Scientist: The target is a DUF6916 domain-containing protein from a Pseudomonadota bacterium, possibly just one domain of it. Where does our nanobody sit?

Target: MIDQLQKNSFEPHLHTIFTIHPEGVEEPVEVTLVEVVGSESKAMTQFSALFKAAAGVFLPQGTYRIGHKQMGKHDLFLVPVVDTEGGADPLYQAAFSRLNNTNDKK

Starting nanobody: QVQLVETGGGLVQAGGSLRLSCAASGNISSIDVMGWFRQAPGKQRELVAAIWSTGIPNYADSVKGRFTISRDNTKGSVYLQMNSLKPEDTAVYYCAAIDFGLGAVGFNYWGRGTQVTVSS

Computed backbone of the complex, before any changes:
């Protein structure tokens, strides 16, 4: 009963800007969706959305209300991760993992 | 409070190597991210490399493959190994740190800087 964020909810918005309002910070923080990876099957949805923060901006691991012009606002848990592709800007992962409801034929 | 002191700067010929060190003192257990910035005359200060307390590094594209950042959380030290140096690497290098407990989303602590000069 989640708000149905799926891999294809994010994919049309690759390379677009999302906004975060961290508690205690006056200016919004901008992050860019740079990658969506993973798979969905009848039994399981498992994918990650990867966001890159703007230069010099570092966020602690945690849950953030993230906004986007098309997707609206969502609470996402962001974890800093290794960015082997480079760049000084931090890379964050929001991971989605759930069992899909297929009770009729189990 | 945290104080940061850089060492290891100097003059080196292009193609050479230098190792910068930064020692933190004070409440070093609260430091979440350490890093190196540089500023050449007339240029904006830029982030060169950063390393999280978990060991995750971030590198500017201009230094990836040539520079290596590492840290010792017990000593509160961060290091920048700079190989294959180019004249474009000439700058004042600053050690910097973040304590997220202070509510910042950027670097809150800064060293005084150390000059690195790469001659052609």
């Amino acid at each position: 009963m989640i708000d149905q964020l799926q891999k294809n909810s994010f994919e049309p918005h690759l390379h677009t800007i999302f906004t975060i309002h961290p508690e205690g910070v006056e200016e919004p923080v901008e992050v860019t969706l740079v990658e969506v990876v993973g798979s969905e099957s009848k039994a399981m949805t498992q994918f990650s959305a990867l966001f890159k923060a703007a230069a010099g901006v570092f966020l602690p691991q945690g849950t953030y209300r993230i906004g986007h012009k098309q997707m609206g606002k969502h609470d996402l848990f962001l974890v800093p991760v290794v960015d082997t592709e480079g760049g000084a800007d931090p890379l964050y992962q929001a991971a989605f993992s759930r069992l899909n409801n297929t009770n009729d034929k189990k | 409070q945290v104080q940061l002191v850089e060492t290891g700067g100097g003059l080196v010929q292009a193609g050479g190597s230098l190792r910068l060190s930064c020692a933190a003192s004070g409440n070093i257990s609260s430091i979440d991210v350490m890093g190196w910035f540089r500023q050449a005359p007339g240029k904006q200060r830029e982030l060169v490399a950063a390393i999280w307390s978990t060991g995750i590094p971030n590198y500017a594209d201009s230094v990836k493959g040539r520079f290596t950042i590492s840290r010792d959380n017990t000593k509160g030290s961060v290091y920048l190994q700079m190989n294959s140096l180019k004249p474009e690497d000439t700058a004042v290098y600053y050690c910097a740190a973040i304590d997220f407990g202070l509510g910042a989303v950027g670097f809150n602590y800064w060293g005084r800087g150390t000059q690195v000069t790469v001659s052609s």

Colleague: On a site made mostly of loops, including target G56 to P60 and much of P80 to Y92. The nanobody meets it with CDR2, CDR3 and some CDR1 and framework. Numbering is sequential along each chain, with no antibody scheme. All structures and outcomes here are computational predictions, with no measurements behind them.

Scientist: What does the step A50Y+F100Y do to the nanobody?

Colleague: Predicted binding is reduced. In CDR2, Y50 keeps alanine's contact with target F58 and also reaches target A88, hydrogen bonding to its backbone. In CDR3, F100 lay against target F58, L59 and P60, but Y100 retains only P60. Binder V33 and L47 also lose target F58, and binder Y59 loses its backbone bond to target G87. Either mutation could be responsible.

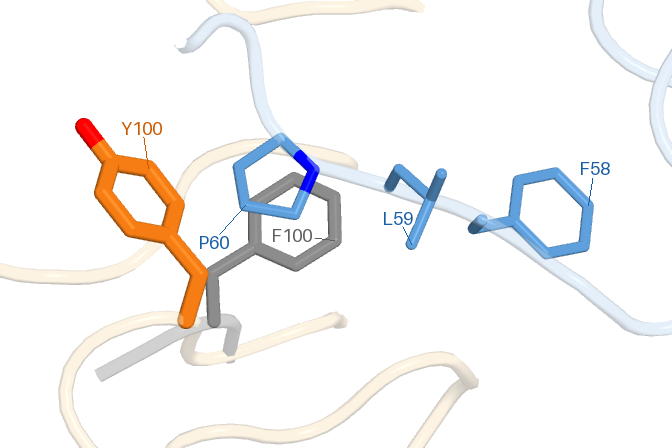
F100Y near target F58, L59 and P60, with the old side chain gray, the new one orange and the target's residues blue. These views use one predicted model apiece and draw its polar contacts as dashes; the text follows the consensus of the predictions, so the two can differ.

Scientist: And A104L, in CDR3?

Colleague: Computed binding goes down. The alanine only grazed target F58, and leucine finds no lasting contact, so the added greasy surface seems to go unused. Framework K64 also loses its hydrogen bond to the backbone of target T84.

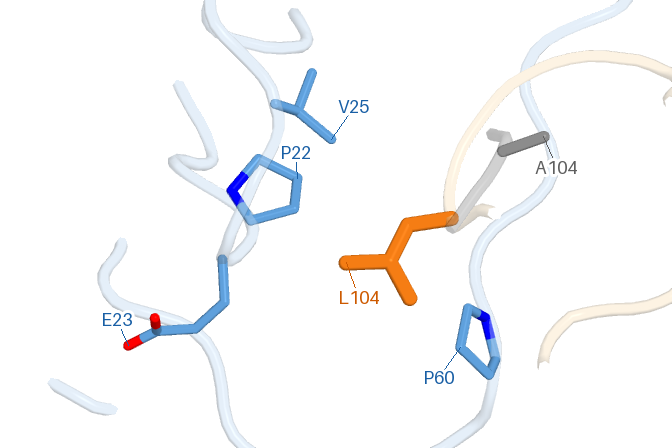
A104L with target P22, E23, V25 and P60.

Scientist: What about F100L?

Colleague: Predicted binding is sharply reduced, and the nanobody can no longer be placed reliably. Leucine is still hydrophobic, but probably cannot replace the broad, flat ring that covered target F58, L59 and P60.

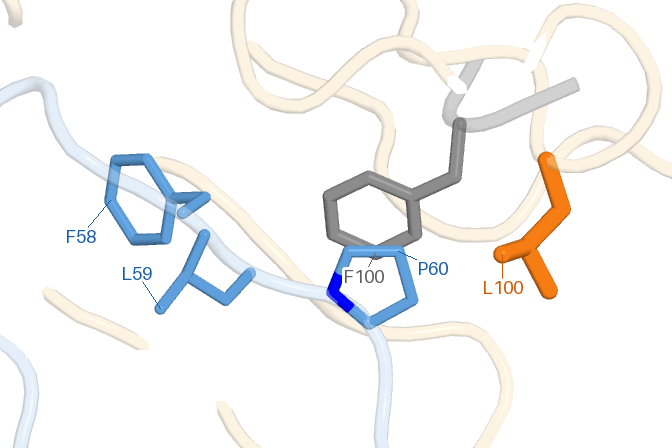
F100L beside target F58, L59 and P60.

Scientist: Suppose we make W52Y+N108H.

Colleague: Computed binding goes down steeply, leaving no trustworthy model of the complex. W52 in CDR2 spanned target F58, L59, P80 and Y92, whereas N108 in CDR3 had no consistent contact. That points toward position 52, though a paired change cannot settle it.

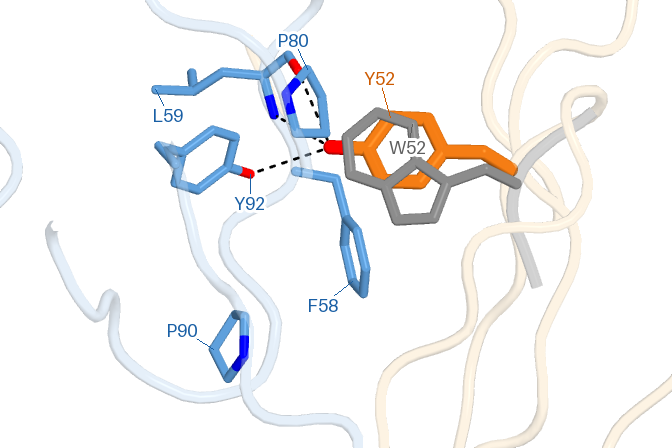
W52Y among target F58, L59, P80, P90 and Y92.

Scientist: Then W52Y by itself?

Colleague: Predicted binding is again greatly reduced, with no dependable placement, so this mutation is enough alone. Tyrosine has a different shape from tryptophan and carries a hydroxyl, which may sit poorly in that largely nonpolar patch.

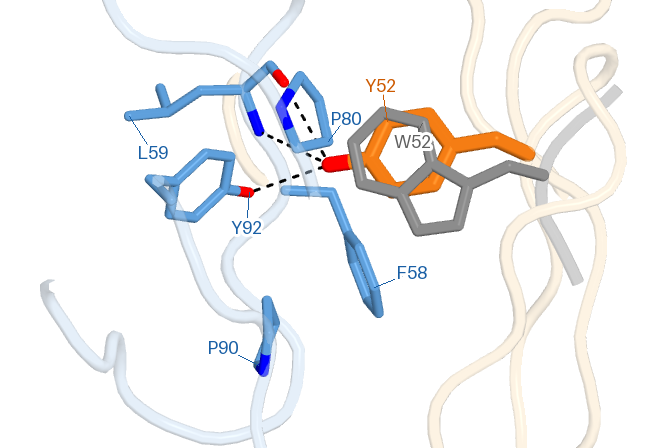
W52Y as a single mutation, with target F58, L59, P80, P90 and Y92.

Scientist: How does I98V fare in CDR3?

Colleague: It takes computed binding down. Isoleucine touched target F58, and valine, one carbon shorter, apparently falls short of it. Framework L47 picks up target A55, but binder D61 and K64 lose their hydrogen bonds to the backbone of target G87 and T84.

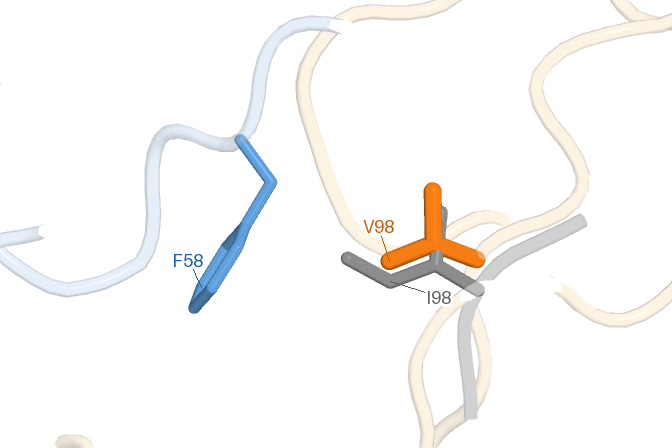
I98V next to target F58.

Scientist: What happens with N58K+F100M?

Colleague: Predicted binding is heavily reduced, and how the proteins meet becomes uncertain. Binder N58, in CDR2, rested on target A88 and hydrogen bonded to the backbone of target D89. Lysine is longer and charged, while methionine removes the ring at binder position 100. Their effects cannot be separated.

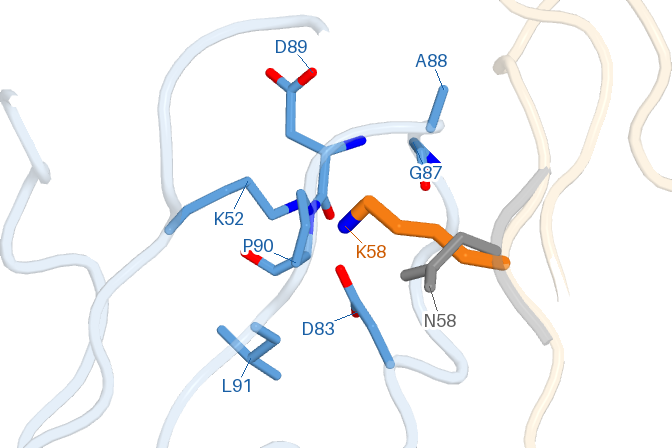
N58K laid onto the earlier design's pose, near target G87, A88, D89 and P90.

Scientist: And G106H, in CDR3?

Colleague: Predicted binding is improved. Glycine merely brushed target G56, while histidine hydrogen bonds to its backbone. Binder W52 also gains contact with target P90. A target glycine leaves its backbone accessible, which plausibly suits a polar side chain. G106H joins the working design.

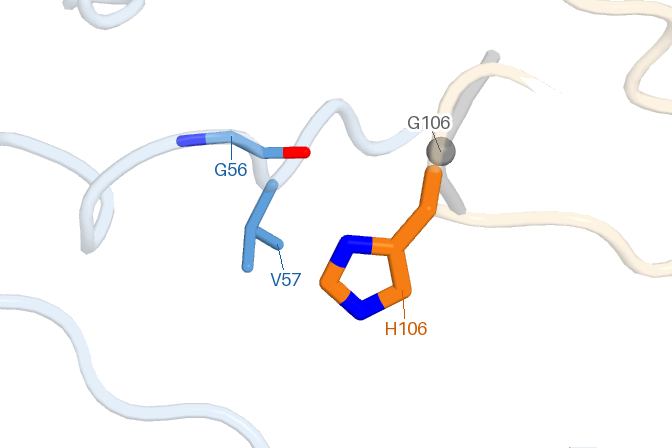
G106H with target G56 and V57.

Scientist: On that background, what does I98Y give?

Colleague: Computed binding goes down a long way, and no convincing arrangement emerges. Isoleucine fitted against target F58, where tyrosine may be too bulky or polar. Taken with valine, this suggests a narrow tolerance for size.

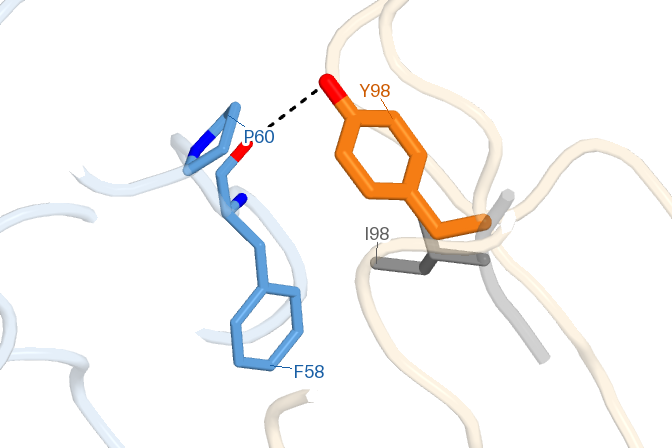
I98Y near target F58 and P60.

Scientist: How about Y59I+N108H?

Colleague: Computed binding goes up, and both mutations enter the working design. In CDR2, binder Y59 had a backbone-to-backbone hydrogen bond with target A88. I59 keeps it and restores the starting design's bond to target G87. Binder I56 gains target P80, and binder K64 bonds to the backbone of target E85. H108, like the asparagine, makes no lasting contact. CDR2 may settle better against this loop, but neither mutation can be credited alone.

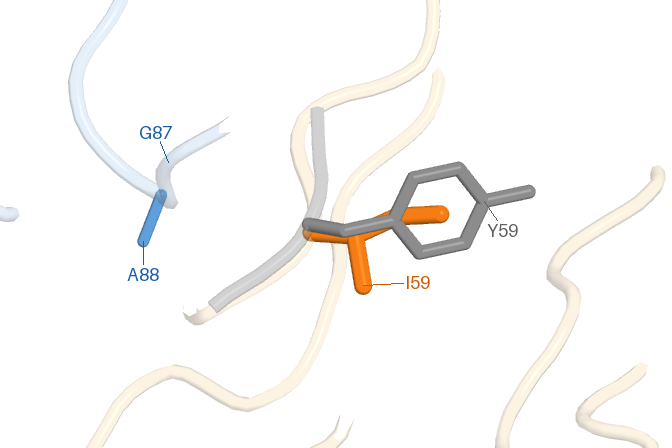
Y59I alongside target G87 and A88.

Scientist: What does F100Y do as a lone mutation here?

Colleague: Against the working design, predicted binding is reduced. Tyrosine keeps target P60 and forms a hydrogen bond to the backbone of target F58, but gives up phenylalanine's packing against F58 and L59. The polar bond seems not to repay the lost nonpolar contact.

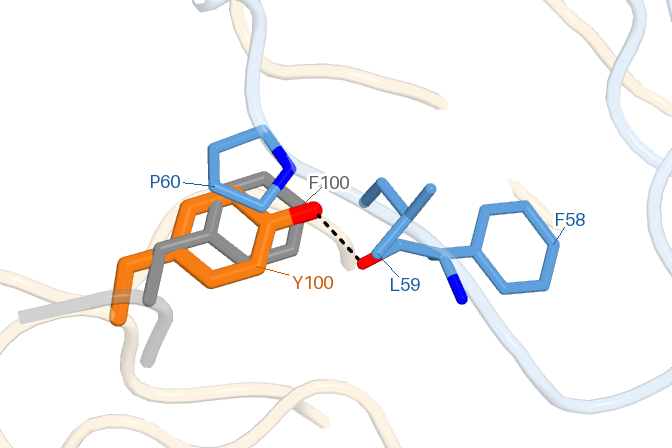
F100Y with target F58, L59 and P60.

Scientist: And W52I?

Colleague: Predicted binding is essentially unchanged, so the working design keeps tryptophan. Isoleucine holds target F58 and P80 but lets go of L59, P90 and Y92. Other contacts shift: binder L47 trades target F58 and A88 for A55, binder V105 trades target L59 for V29, and binder F107 gains target G56. That repacking may compensate, though the contacts don't explain why isoleucine is tolerated when tyrosine is not.

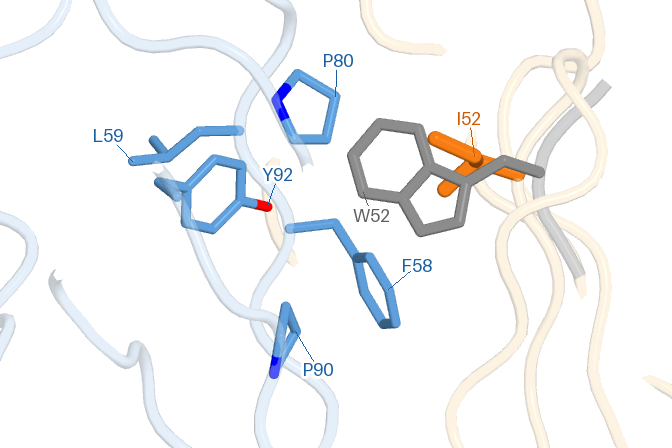
W52I amid target F58, L59, P80, P90 and Y92.

Scientist: What comes of V105S, in CDR3?

Colleague: Computed binding goes down drastically, with no reliable docking position. Valine nestled against target V25 and L59 while its backbone hydrogen bonded to that of target F58. Serine could make the same backbone bond, so the small, polar side chain is the likely problem.

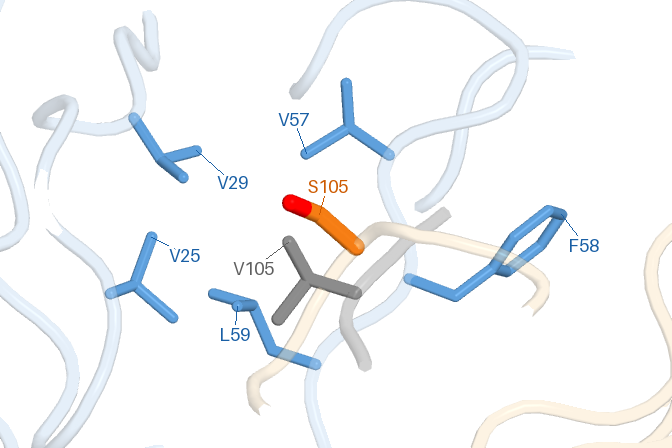
V105S with target V25, V29, V57, F58 and L59.

Scientist: Suppose position 52 gets a charge, with W52R.

Colleague: Predicted binding is strongly reduced, and the model cannot settle on a complex. Tryptophan's partners, target F58, L59, P80, P90 and Y92, offer no negative charge, so burying arginine there is probably costly.

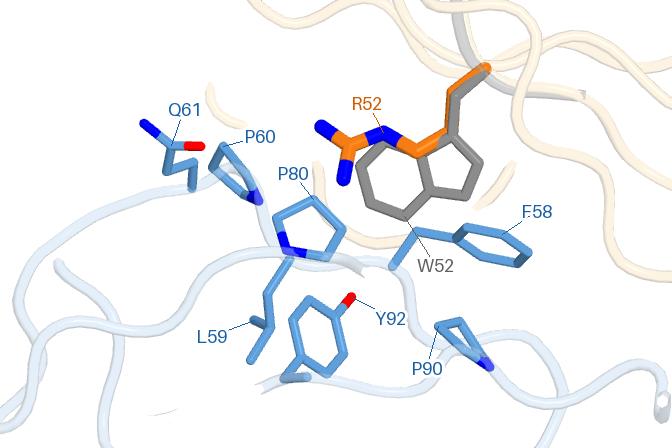
W52R laid onto the earlier design's pose, near target F58, L59, P80, P90 and Y92.

Scientist: And W52F+I98K?

Colleague: Computed binding goes far down, again without a credible placement. Both original residues touched target F58. Phenylalanine shrinks the ring at position 52, and lysine brings charge to a hydrophobic contact. The pair cannot tell us whether phenylalanine alone would be tolerated.

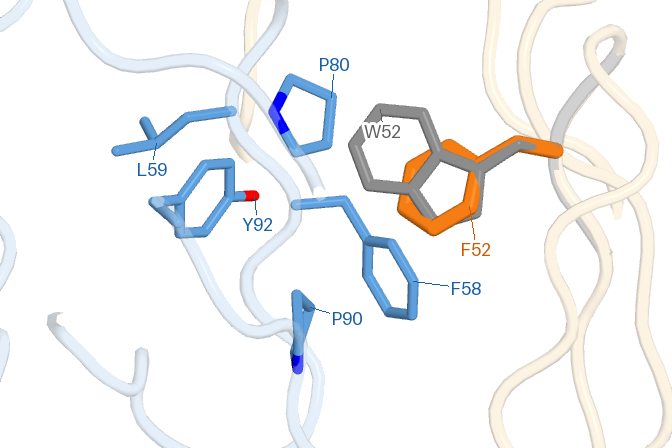
W52F laid onto the earlier design's pose, with target F58, L59, P80, P90 and Y92.

Scientist: What about N58Y?

Colleague: Predicted binding is much reduced. Tyrosine still touches target A88, adds F58, D83, D89 and P90, and swaps asparagine's hydrogen bond to the D89 backbone for bonds to the backbone of target V81 and L91. Meanwhile, binder H106 loses its bond to target G56. The ring may distort the fit, but the contacts don't explain so large a drop.

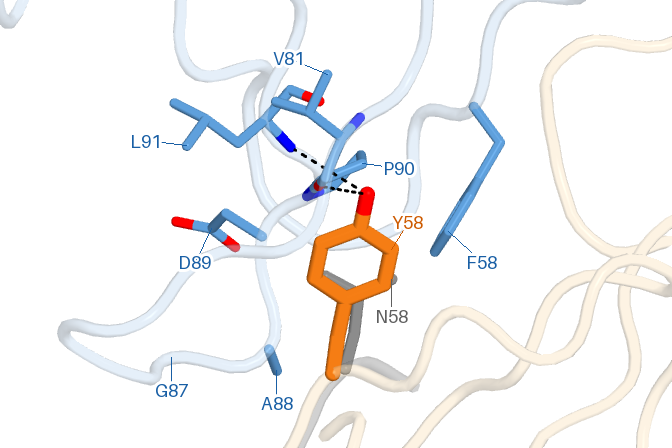
N58Y with target F58, V81, A88, D89, P90 and L91.

Scientist: Which design comes out best overall?

Colleague: The one carrying Y59I+G106H+N108H. Its predicted binding is greatly improved over the start, and its interface is modelled with confidence.

Final nanobody: QVQLVETGGGLVQAGGSLRLSCAASGNISSIDVMGWFRQAPGKQRELVAAIWSTGIPNIADSVKGRFTISRDNTKGSVYLQMNSLKPEDTAVYYCAAIDFGLGAVHFHYWGRGTQVTVSS

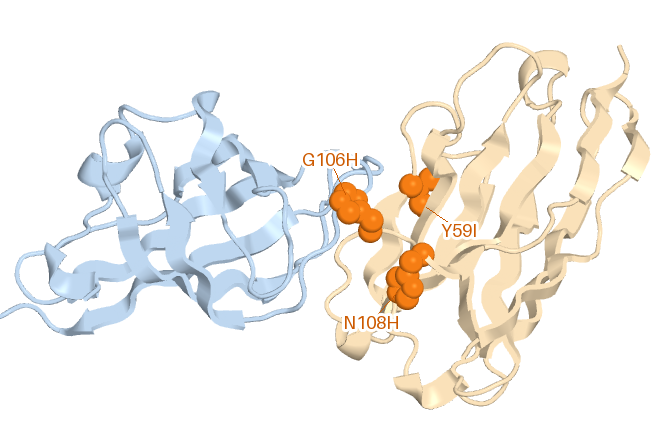
The final complex, with the target pale blue, the binder pale orange and side chains that differ from the start as orange spheres.

Scientist: So what does this target want from a binder?

Colleague: The predictions favor a close hydrophobic fit around target F58, supplied by binder V33, L47, A50, W52, I98, F100 and F107. They prefer isoleucine at 98, phenylalanine at 100, and valine at 105 against target V25 and L59. Position 52 takes tryptophan or, about equally, isoleucine.

Around that core, they favor hydrogen bonds to the target's loop backbone: binder H106 to target G56, binder N58 to target D89, and the main chain of binder I59 to target G87 and A88, bearing in mind that I59 was only assessed together with H108.

They argue against hydroxyls or charge in the core, smaller side chains at 98, 100 and 105, and the added bulk of tyrosine at 58 or leucine at 104. Extra contacts are no guarantee of better predicted binding when established ones are lost.